Q: The target is a bacterial 2Fe-2S ferredoxin: MAKVTYITPSGNEVVVEDAIGNLMEIAREYDVEGIEGACSGCCSCATCHVRVKAEWLDKTGRATEAEQDLIDLESGTDERSRLSCQIEMSDELDGLVVEVAPF

The starting binder is a nanobody: QVQLVESGGGLVQAGGSLRLSCAASGYTSDFALQGWYRQAPGKERELVAGIALLYDRIYYADSVKGRFTISRDNAKNTVYLQMNSLKPEDTAVYYCAAISAHYPLEIYWGQGTQVTVSS

Modelled complex:
Amino acid sequence: MAKVTYITPSGNEVVVEDAIGNLMEIAREYDVEGIEGACSGCCSCATCHVRVKAEWLDKTGRATEAEQDLIDLESGTDERSRLSCQIEMSDELDGLVVEVAPF
Amino acid sequence: QVQLVESGGGLVQAGGSLRLSCAASGYTSDFALQGWYRQAPGKERELVAGIALLYDRIYYADSVKGRFTISRDNAKNTVYLQMNSLKPEDTAVYYCAAISAHYPLEIYWGQGTQVTVSS
Repeated sequence: MAKVTYITPSGNEVVVEDAIGNLMEIAREYDVEGIEGACSGCCSCATCHVRVKAEWLDKTGRATEAEQDLIDLESGTDERSRLSCQIEMSDELDGLVVEVAPF
Repeated sequence: QVQLVESGGGLVQAGGSLRLSCAASGYTSDFALQGWYRQAPGKERELVAGIALLYDRIYYADSVKGRFTISRDNAKNTVYLQMNSLKPEDTAVYYCAAISAHYPLEIYWGQGTQVTVSS
């Protein structure tokens, strides 16, 4: 079982104690502000943008070239930017904290 | 398996035009991005133009804005790149590419087509 915390654009925290699935699916289930999943779960749009601190990158993995090219189409991204649909929760990610990027 | 087939490359004089085509087949889902990359000798491959699935967003590299136009014929699943006012610095191998709309994201590449712009 792994816990993830979302920090919403308004600054609120949403804590999910037994997170299962990718970060977009989890955020939709818990109605996390700022993650729409507009592609009906196809995991291809910037509306699922989160920021992951560098200390977690070895465990989440880094964006592939494909993911990075999609991220680069949007403004307001930086080196922490990931698509939430591309990060699967696992026990290695227990305690993960992600920031939901504003639209 | 996804297959991308480019056509339309060639030799053209500066100020001229070319139209590249890329037909896609063998896929089971939509693409998140379809577009064109290019790689000039001694340089890194760069995204030149793309059409994103969501919101029909269109991207152009700054170096080609106003000269190149990307379009898509959904019925033929074909993407076009109209290249006008070509310059010698546009000389490169142009690659059609598509990024899956599925996890994990993958890039599919065409074989490349040479575009040479002479002065």

Where do they meet?

A: The nanobody's CDR3 lies against the target's helical stretch around Ala66 and Leu70, and against target Gln86. CDR2 reaches target Leu73, Glu74 and a cysteine-rich loop. Numbering runs sequentially along each chain, not by an antibody scheme. All structures and outcomes here are predicted, and none is measured. Each round makes substitutions in the incumbent, the best nanobody so far, and is judged against it.

Q: What comes of Tyr55→Thr/Ala101→Leu/His102→Phe/Leu105→Thr?

A: The calculation disfavors it, and finds no reliable pose. Of these binder residues, only Leu105 is well engaged beforehand, lying against target Ala66, Glu67, Leu70 and Gln86. A shorter, polar threonine may fill that space poorly.

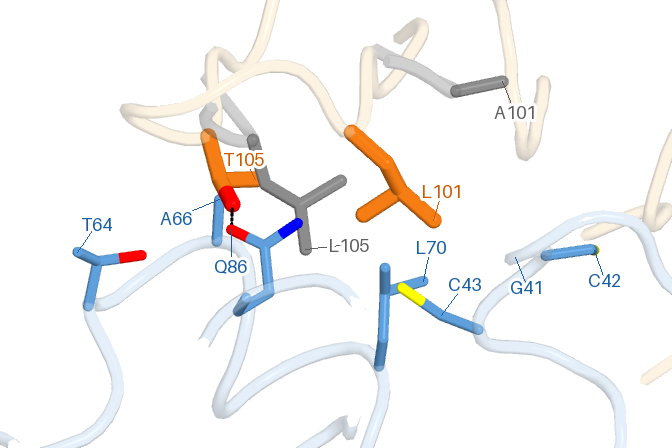
Leu105→Thr and Ala101→Leu near target Cys42, Leu70 and Gln86, with old side chains gray, new ones orange and target residues blue. Each close-up shows one of several predicted models, with close polar atoms joined by dashes; only those that persist from model to model count as bonds in the text.

Q: And Ala52→His/Leu105→Trp?

A: This is disfavored, with no dependable pose. Tryptophan may be too bulky for binder Leu105's niche, or histidine may suit target Leu73 badly, which the alanine only grazes.

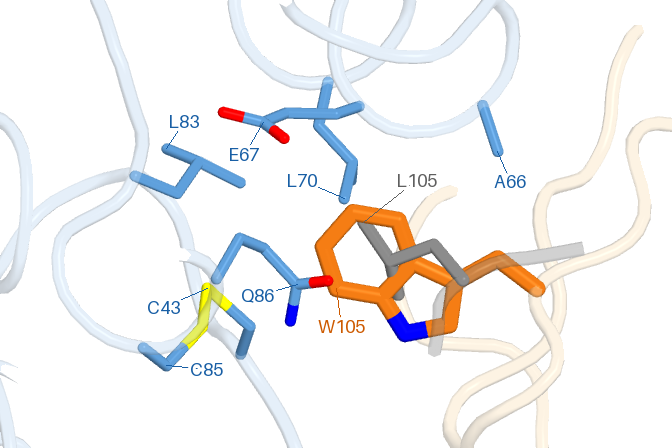
Leu105→Trp beside target Ala66, Leu70 and Gln86.

Q: What about Leu54→Phe/Tyr59→Lys?

A: The calculation is indifferent, so the incumbent stays. Binder position 54 trades target Cys45 for Cys39 and Cys42. The lysine keeps the tyrosine's contact with target Leu73 and adds a salt bridge to Asp72, for no net gain.

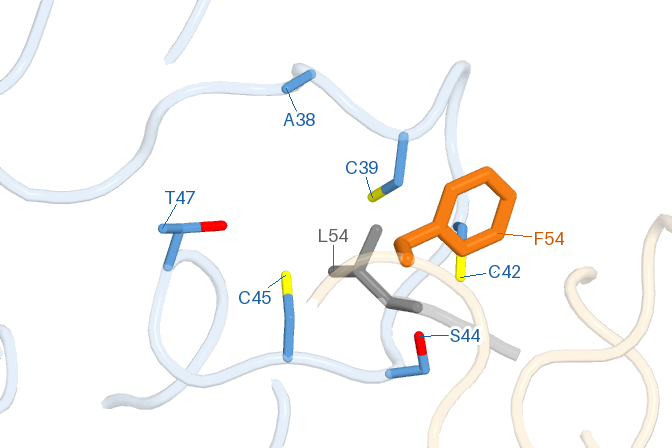
Leu54→Phe near target Cys39, Cys42 and Cys45.

Q: How does Tyr55→Ile/His102→Gly fare?

A: It is favored and becomes the incumbent. The tyrosine only brushes target Thr47, whereas isoleucine rests on Ser44 and Cys45. The histidine has no stable partner, while glycine's backbone hydrogen-bonds to target Gly41 and Gln86. Shedding a side chain plausibly lets CDR3 approach more closely, though either substitution could be responsible.

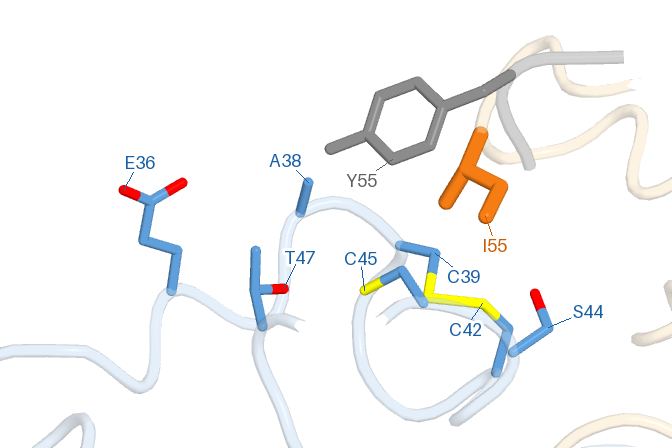
Tyr55→Ile beside target Ser44, Cys45 and Thr47.

Q: What happens with Leu33→Phe/Ile55→Pro?

A: The pair is disfavored by the calculation. Binder position 33, in CDR1, leaves target Leu70 and Leu73 for Ser44, and position 55 shifts to Ala38. Binder Leu105 also loses target Leu70, so poorer cover of the hydrophobic helix face may be the cost.

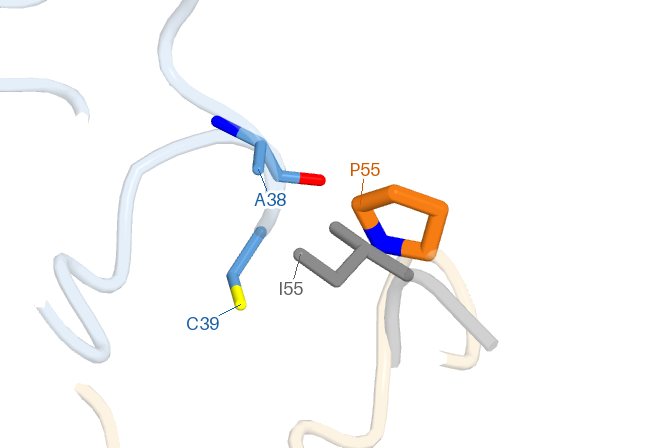
Ile55→Pro near target Ala38 and Cys39, with the old binder laid onto the new pose.

Q: And Ala32→Thr/Tyr59→Asn/Ile99→Asp/Tyr103→Gln?

A: The calculation strongly disfavors it and cannot place the binder confidently. Binder Ile99 normally lies on target Ala66 and Leu70, a nonpolar spot likely to resist aspartate. The tyrosines that meet target Leu73, Glu74 and Gln86 disappear too.

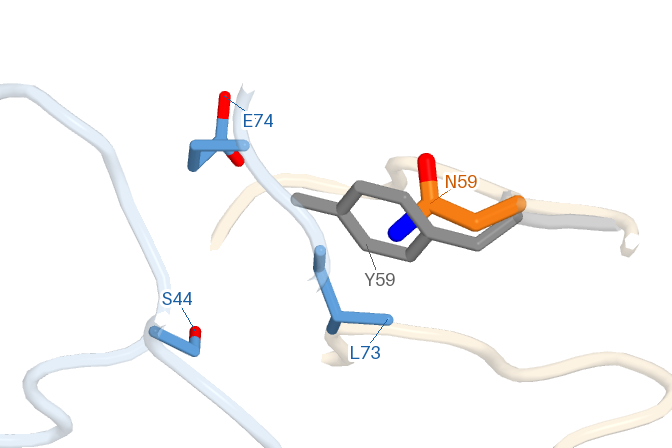
Tyr59→Asn near target Leu73 and Glu74, with the variant laid onto the earlier design's pose.

Q: What of Ile99→Leu/Tyr103→Lys?

A: It is heavily disfavored, leaving no trustworthy pose. Leucine branches differently and may fit target Ala66 and Leu70 less well, while lysine removes the ring lying on target Gln86. The two effects cannot be separated.

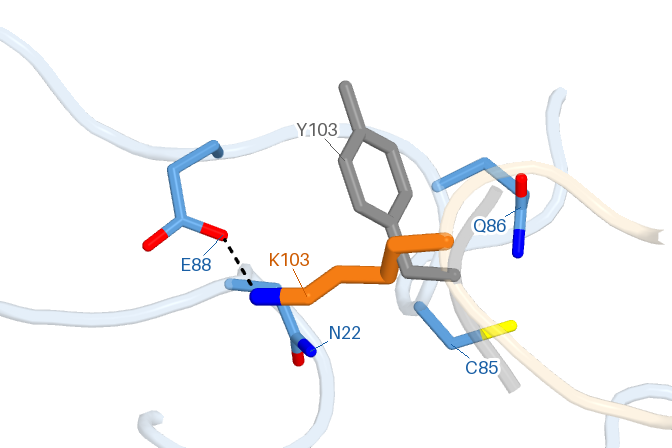
Tyr103→Lys near target Gln86 and Glu88.

Q: How about Tyr59→Ile/Leu105→Ser?

A: This is strongly disfavored, and the pose is uncertain. Isoleucine cannot make the tyrosine's hydrogen bond to target Glu74, and serine offers little to cover target Ala66 and Leu70.

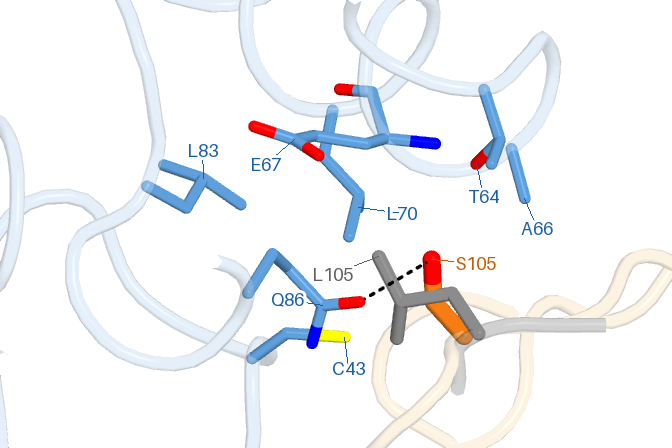
Leu105→Ser beside target Ala66, Leu70 and Gln86.

Q: What does Leu33→Tyr/Ala52→Leu/Ala101→Tyr/Ile107→Arg do?

A: The calculation favors it, making it the incumbent. Where the isoleucine hardly meets the helix, arginine lies along it and forms salt bridges with target Glu65 and Asp69, although binder Tyr37 loses Asp69. Binder Leu52 now reaches target Leu73. The new tyrosines keep their predecessors' partners, target Leu70 and Leu73 for position 33 and Cys42 for 101. Charge pairing is a plausible contributor, but is not isolated.

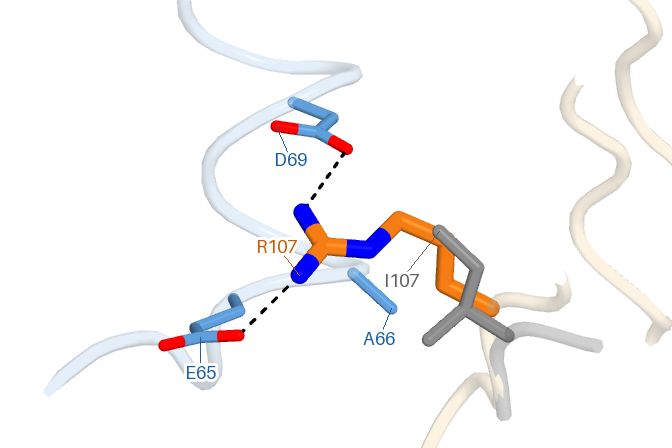
Ile107→Arg beside target Glu65, Ala66 and Asp69.

Q: And Leu52→Met/Leu54→Phe/Tyr59→Met/Arg107→Lys?

A: That set is disfavored. Lysine preserves the salt bridges, phenylalanine keeps the leucine's partners, and binder Met52 adds target Ser44 and Leu70. The visible loss is at binder position 59, where methionine gives up target Glu74 and only skims Leu73.

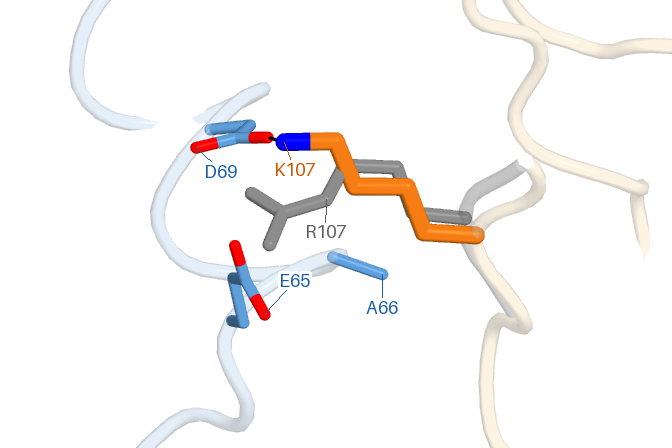
Arg107→Lys beside target Glu65 and Asp69.

Q: What follows from Thr28→Ile/Leu54→Ala?

A: The calculation has no preference, and the incumbent stands. Binder position 28 makes no lasting contact either way. Alanine keeps target Cys39 but drops Cys42, suggesting that bulk at position 54 matters little.

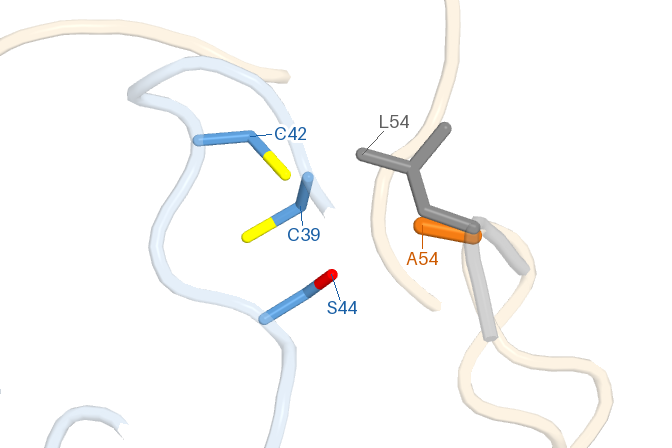
Leu54→Ala near target Cys39 and Cys42.

Q: What about Ile99→Trp/Leu105→Arg/Glu106→Phe/Arg107→Leu?

A: It is sharply disfavored by the calculation, with no convincing pose. Leucine cannot pair with target Glu65 and Asp69. Tryptophan and arginine may also crowd the places that smaller nonpolar residues occupy beside target Ala66 and Gln86.

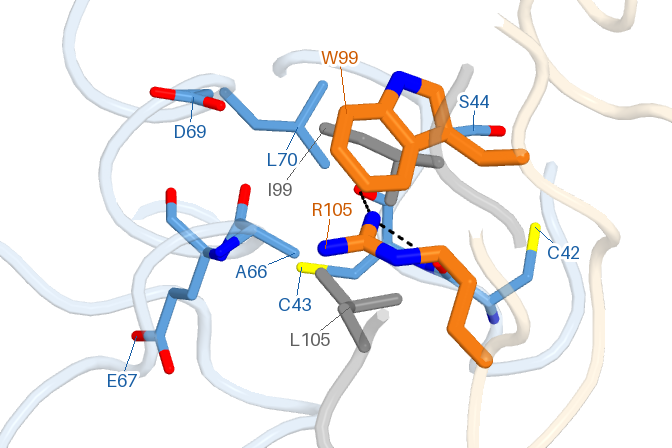
Leu105→Arg and Ile99→Trp near target Ala66, Glu67 and Leu70.

Q: And Ile58→Pro/Tyr103→Met?

A: It is neither favored nor disfavored, so neither substitution is kept. Methionine extends the tyrosine's contact with target Gln86 to Ile87 and Glu88, while binder Leu54 loses target Cys42. Binder position 58 has no steady partner before or after.

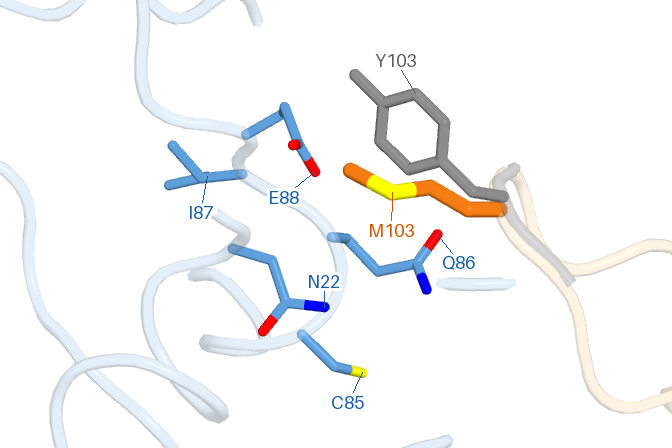
Tyr103→Met beside target Gln86, Ile87 and Glu88.

Q: How does Arg57→Ser/Tyr59→Ala/Tyr103→Lys/Leu105→Phe turn out?

A: The calculation disfavors it by a wide margin. Lysine gains a salt bridge to target Glu88, and phenylalanine keeps Gln86 while trading Glu67 for Leu70 and Leu83. However, CDR2 loses both its salt bridge and its hydrogen bond to target Glu74, which may outweigh those gains.

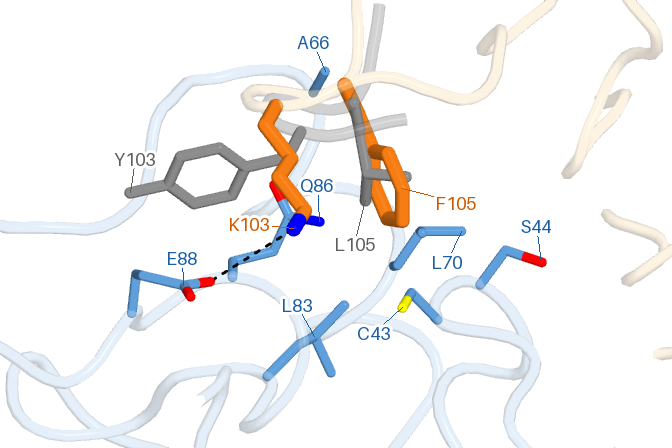
Leu105→Phe and Tyr103→Lys near target Leu83, Gln86 and Glu88.

Q: What of Ile55→Tyr/Gly102→Asp?

A: This pair is disfavored. The restored tyrosine engages more than the isoleucine does, hydrogen-bonding to the backbone of target Ala38 and Cys39. Aspartate, though, loses glycine's backbone bond to target Gln86, making binder position 102 the likelier cause.

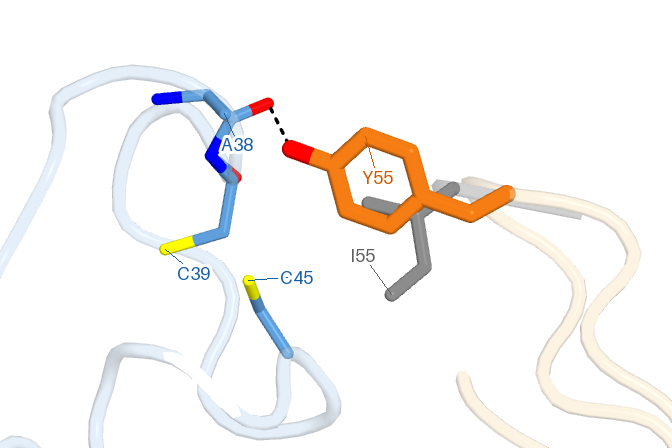
Ile55→Tyr beside target Ala38, Cys39 and Cys45.

Q: And Ala32→Gly/Tyr33→Asn/Leu105→Glu/Glu106→Gln?

A: It is strongly disfavored, and no reliable pose emerges. Asparagine removes the ring covering target Leu70 and Leu73. Glutamate at binder position 105 would sit near target Glu67, where like charges probably repel.

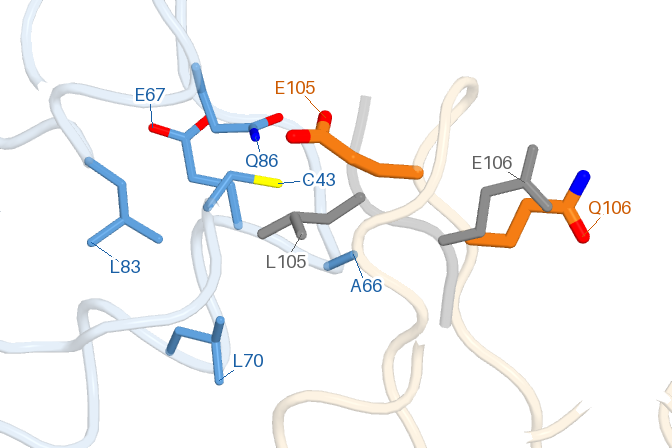
Leu105→Glu and Glu106→Gln near target Glu67 and Gln86, with the variant laid onto the earlier design's pose.

Q: What comes of Ala32→Ile/Tyr103→Met?

A: Favored by the calculation, it takes over as incumbent. The flexible methionine touches target Asn22 and Glu88 as well as Gln86, and binder Tyr101 gains target Cys85. Isoleucine grazes target Leu70, where alanine has no steady contact. Since the same methionine is neutral alongside Ile58→Pro, its benefit may depend on the accompanying substitution.

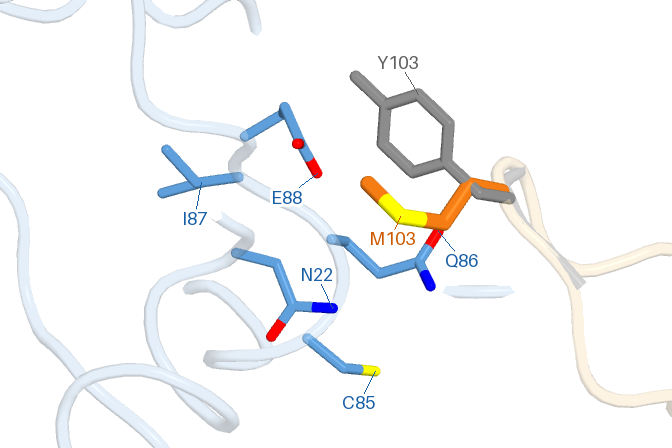
Tyr103→Met beside target Asn22, Gln86 and Glu88.

Q: How about Tyr33→Leu/Met103→Phe?

A: The calculation disfavors it. Leucine keeps target Leu70 but loses Leu73, and the stiffer phenylalanine only brushes the methionine's partners. Binder Tyr37 regains its hydrogen bond to target Asp69, apparently too little to offset the looser fit.

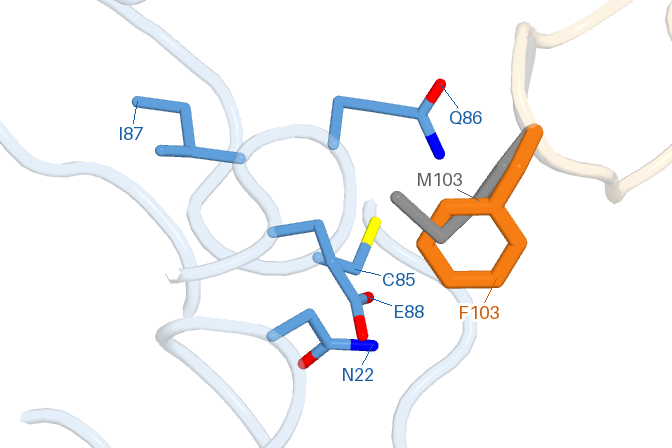
Met103→Phe near target Asn22, Gln86 and Glu88.

Q: And Tyr59→Arg/Pro104→Leu?

A: This is heavily disfavored. Arginine stays on target Leu73 and bonds to its backbone, but loses Glu74. Binder Met103 loses target Gln86, and Leu105 loses its backbone bond there. The proline makes little contact itself, so it may serve by shaping CDR3.

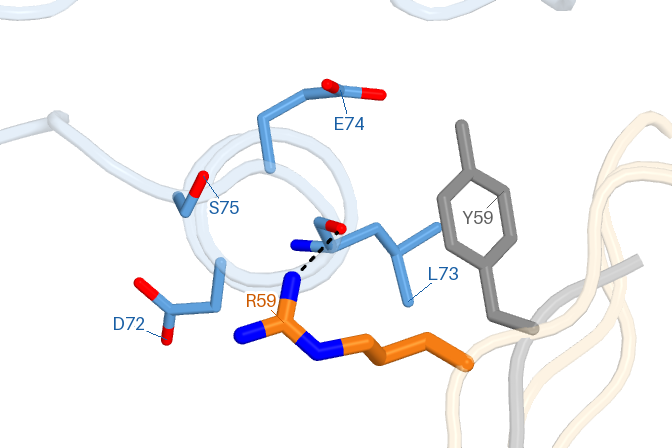
Tyr59→Arg beside target Leu73 and Glu74.

Q: Which design is best overall?

A: The incumbent carrying Ala32→Ile/Leu33→Tyr/Ala52→Leu/Tyr55→Ile/Ala101→Tyr/His102→Gly/Tyr103→Met/Ile107→Arg. The calculation strongly favors it over the start and models its interface confidently.

Its sequence is: QVQLVESGGGLVQAGGSLRLSCAASGYTSDFIYQGWYRQAPGKERELVAGILLLIDRIYYADSVKGRFTISRDNAKNTVYLQMNSLKPEDTAVYYCAAISYGMPLERYWGQGTQVTVSS

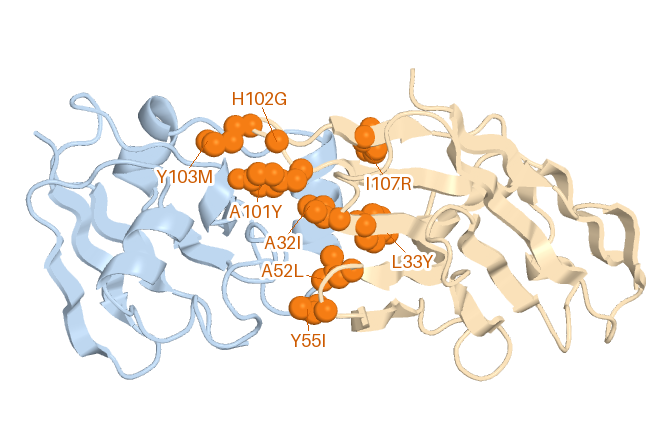
The final complex, with the target pale blue, the binder pale orange and side chains that differ from the start as orange spheres.

Q: What does this target want from a binder?

A: The predictions favor nonpolar cover on the target helix, with binder Ile99 on Ala66 and Leu70, and binder Tyr33 and Leu52 on Leu73. Around that patch they favor partners for the target's acids: binder Arg107 for Glu65 and Asp69, and binder Arg57 and Tyr59 for Glu74. At target Gln86 they favor backbone hydrogen bonds from binder Gly102 and Leu105, with a flexible Met103 alongside and Pro104 retained. Binder position 54 appears tolerant.

The predictions argue against replacing binder Ile99 or Leu105, as every variant doing so is disfavored, and against giving up target Glu74 or Gln86 for contacts elsewhere. Because substitutions always come in groups, these preferences for individual residues remain inferences.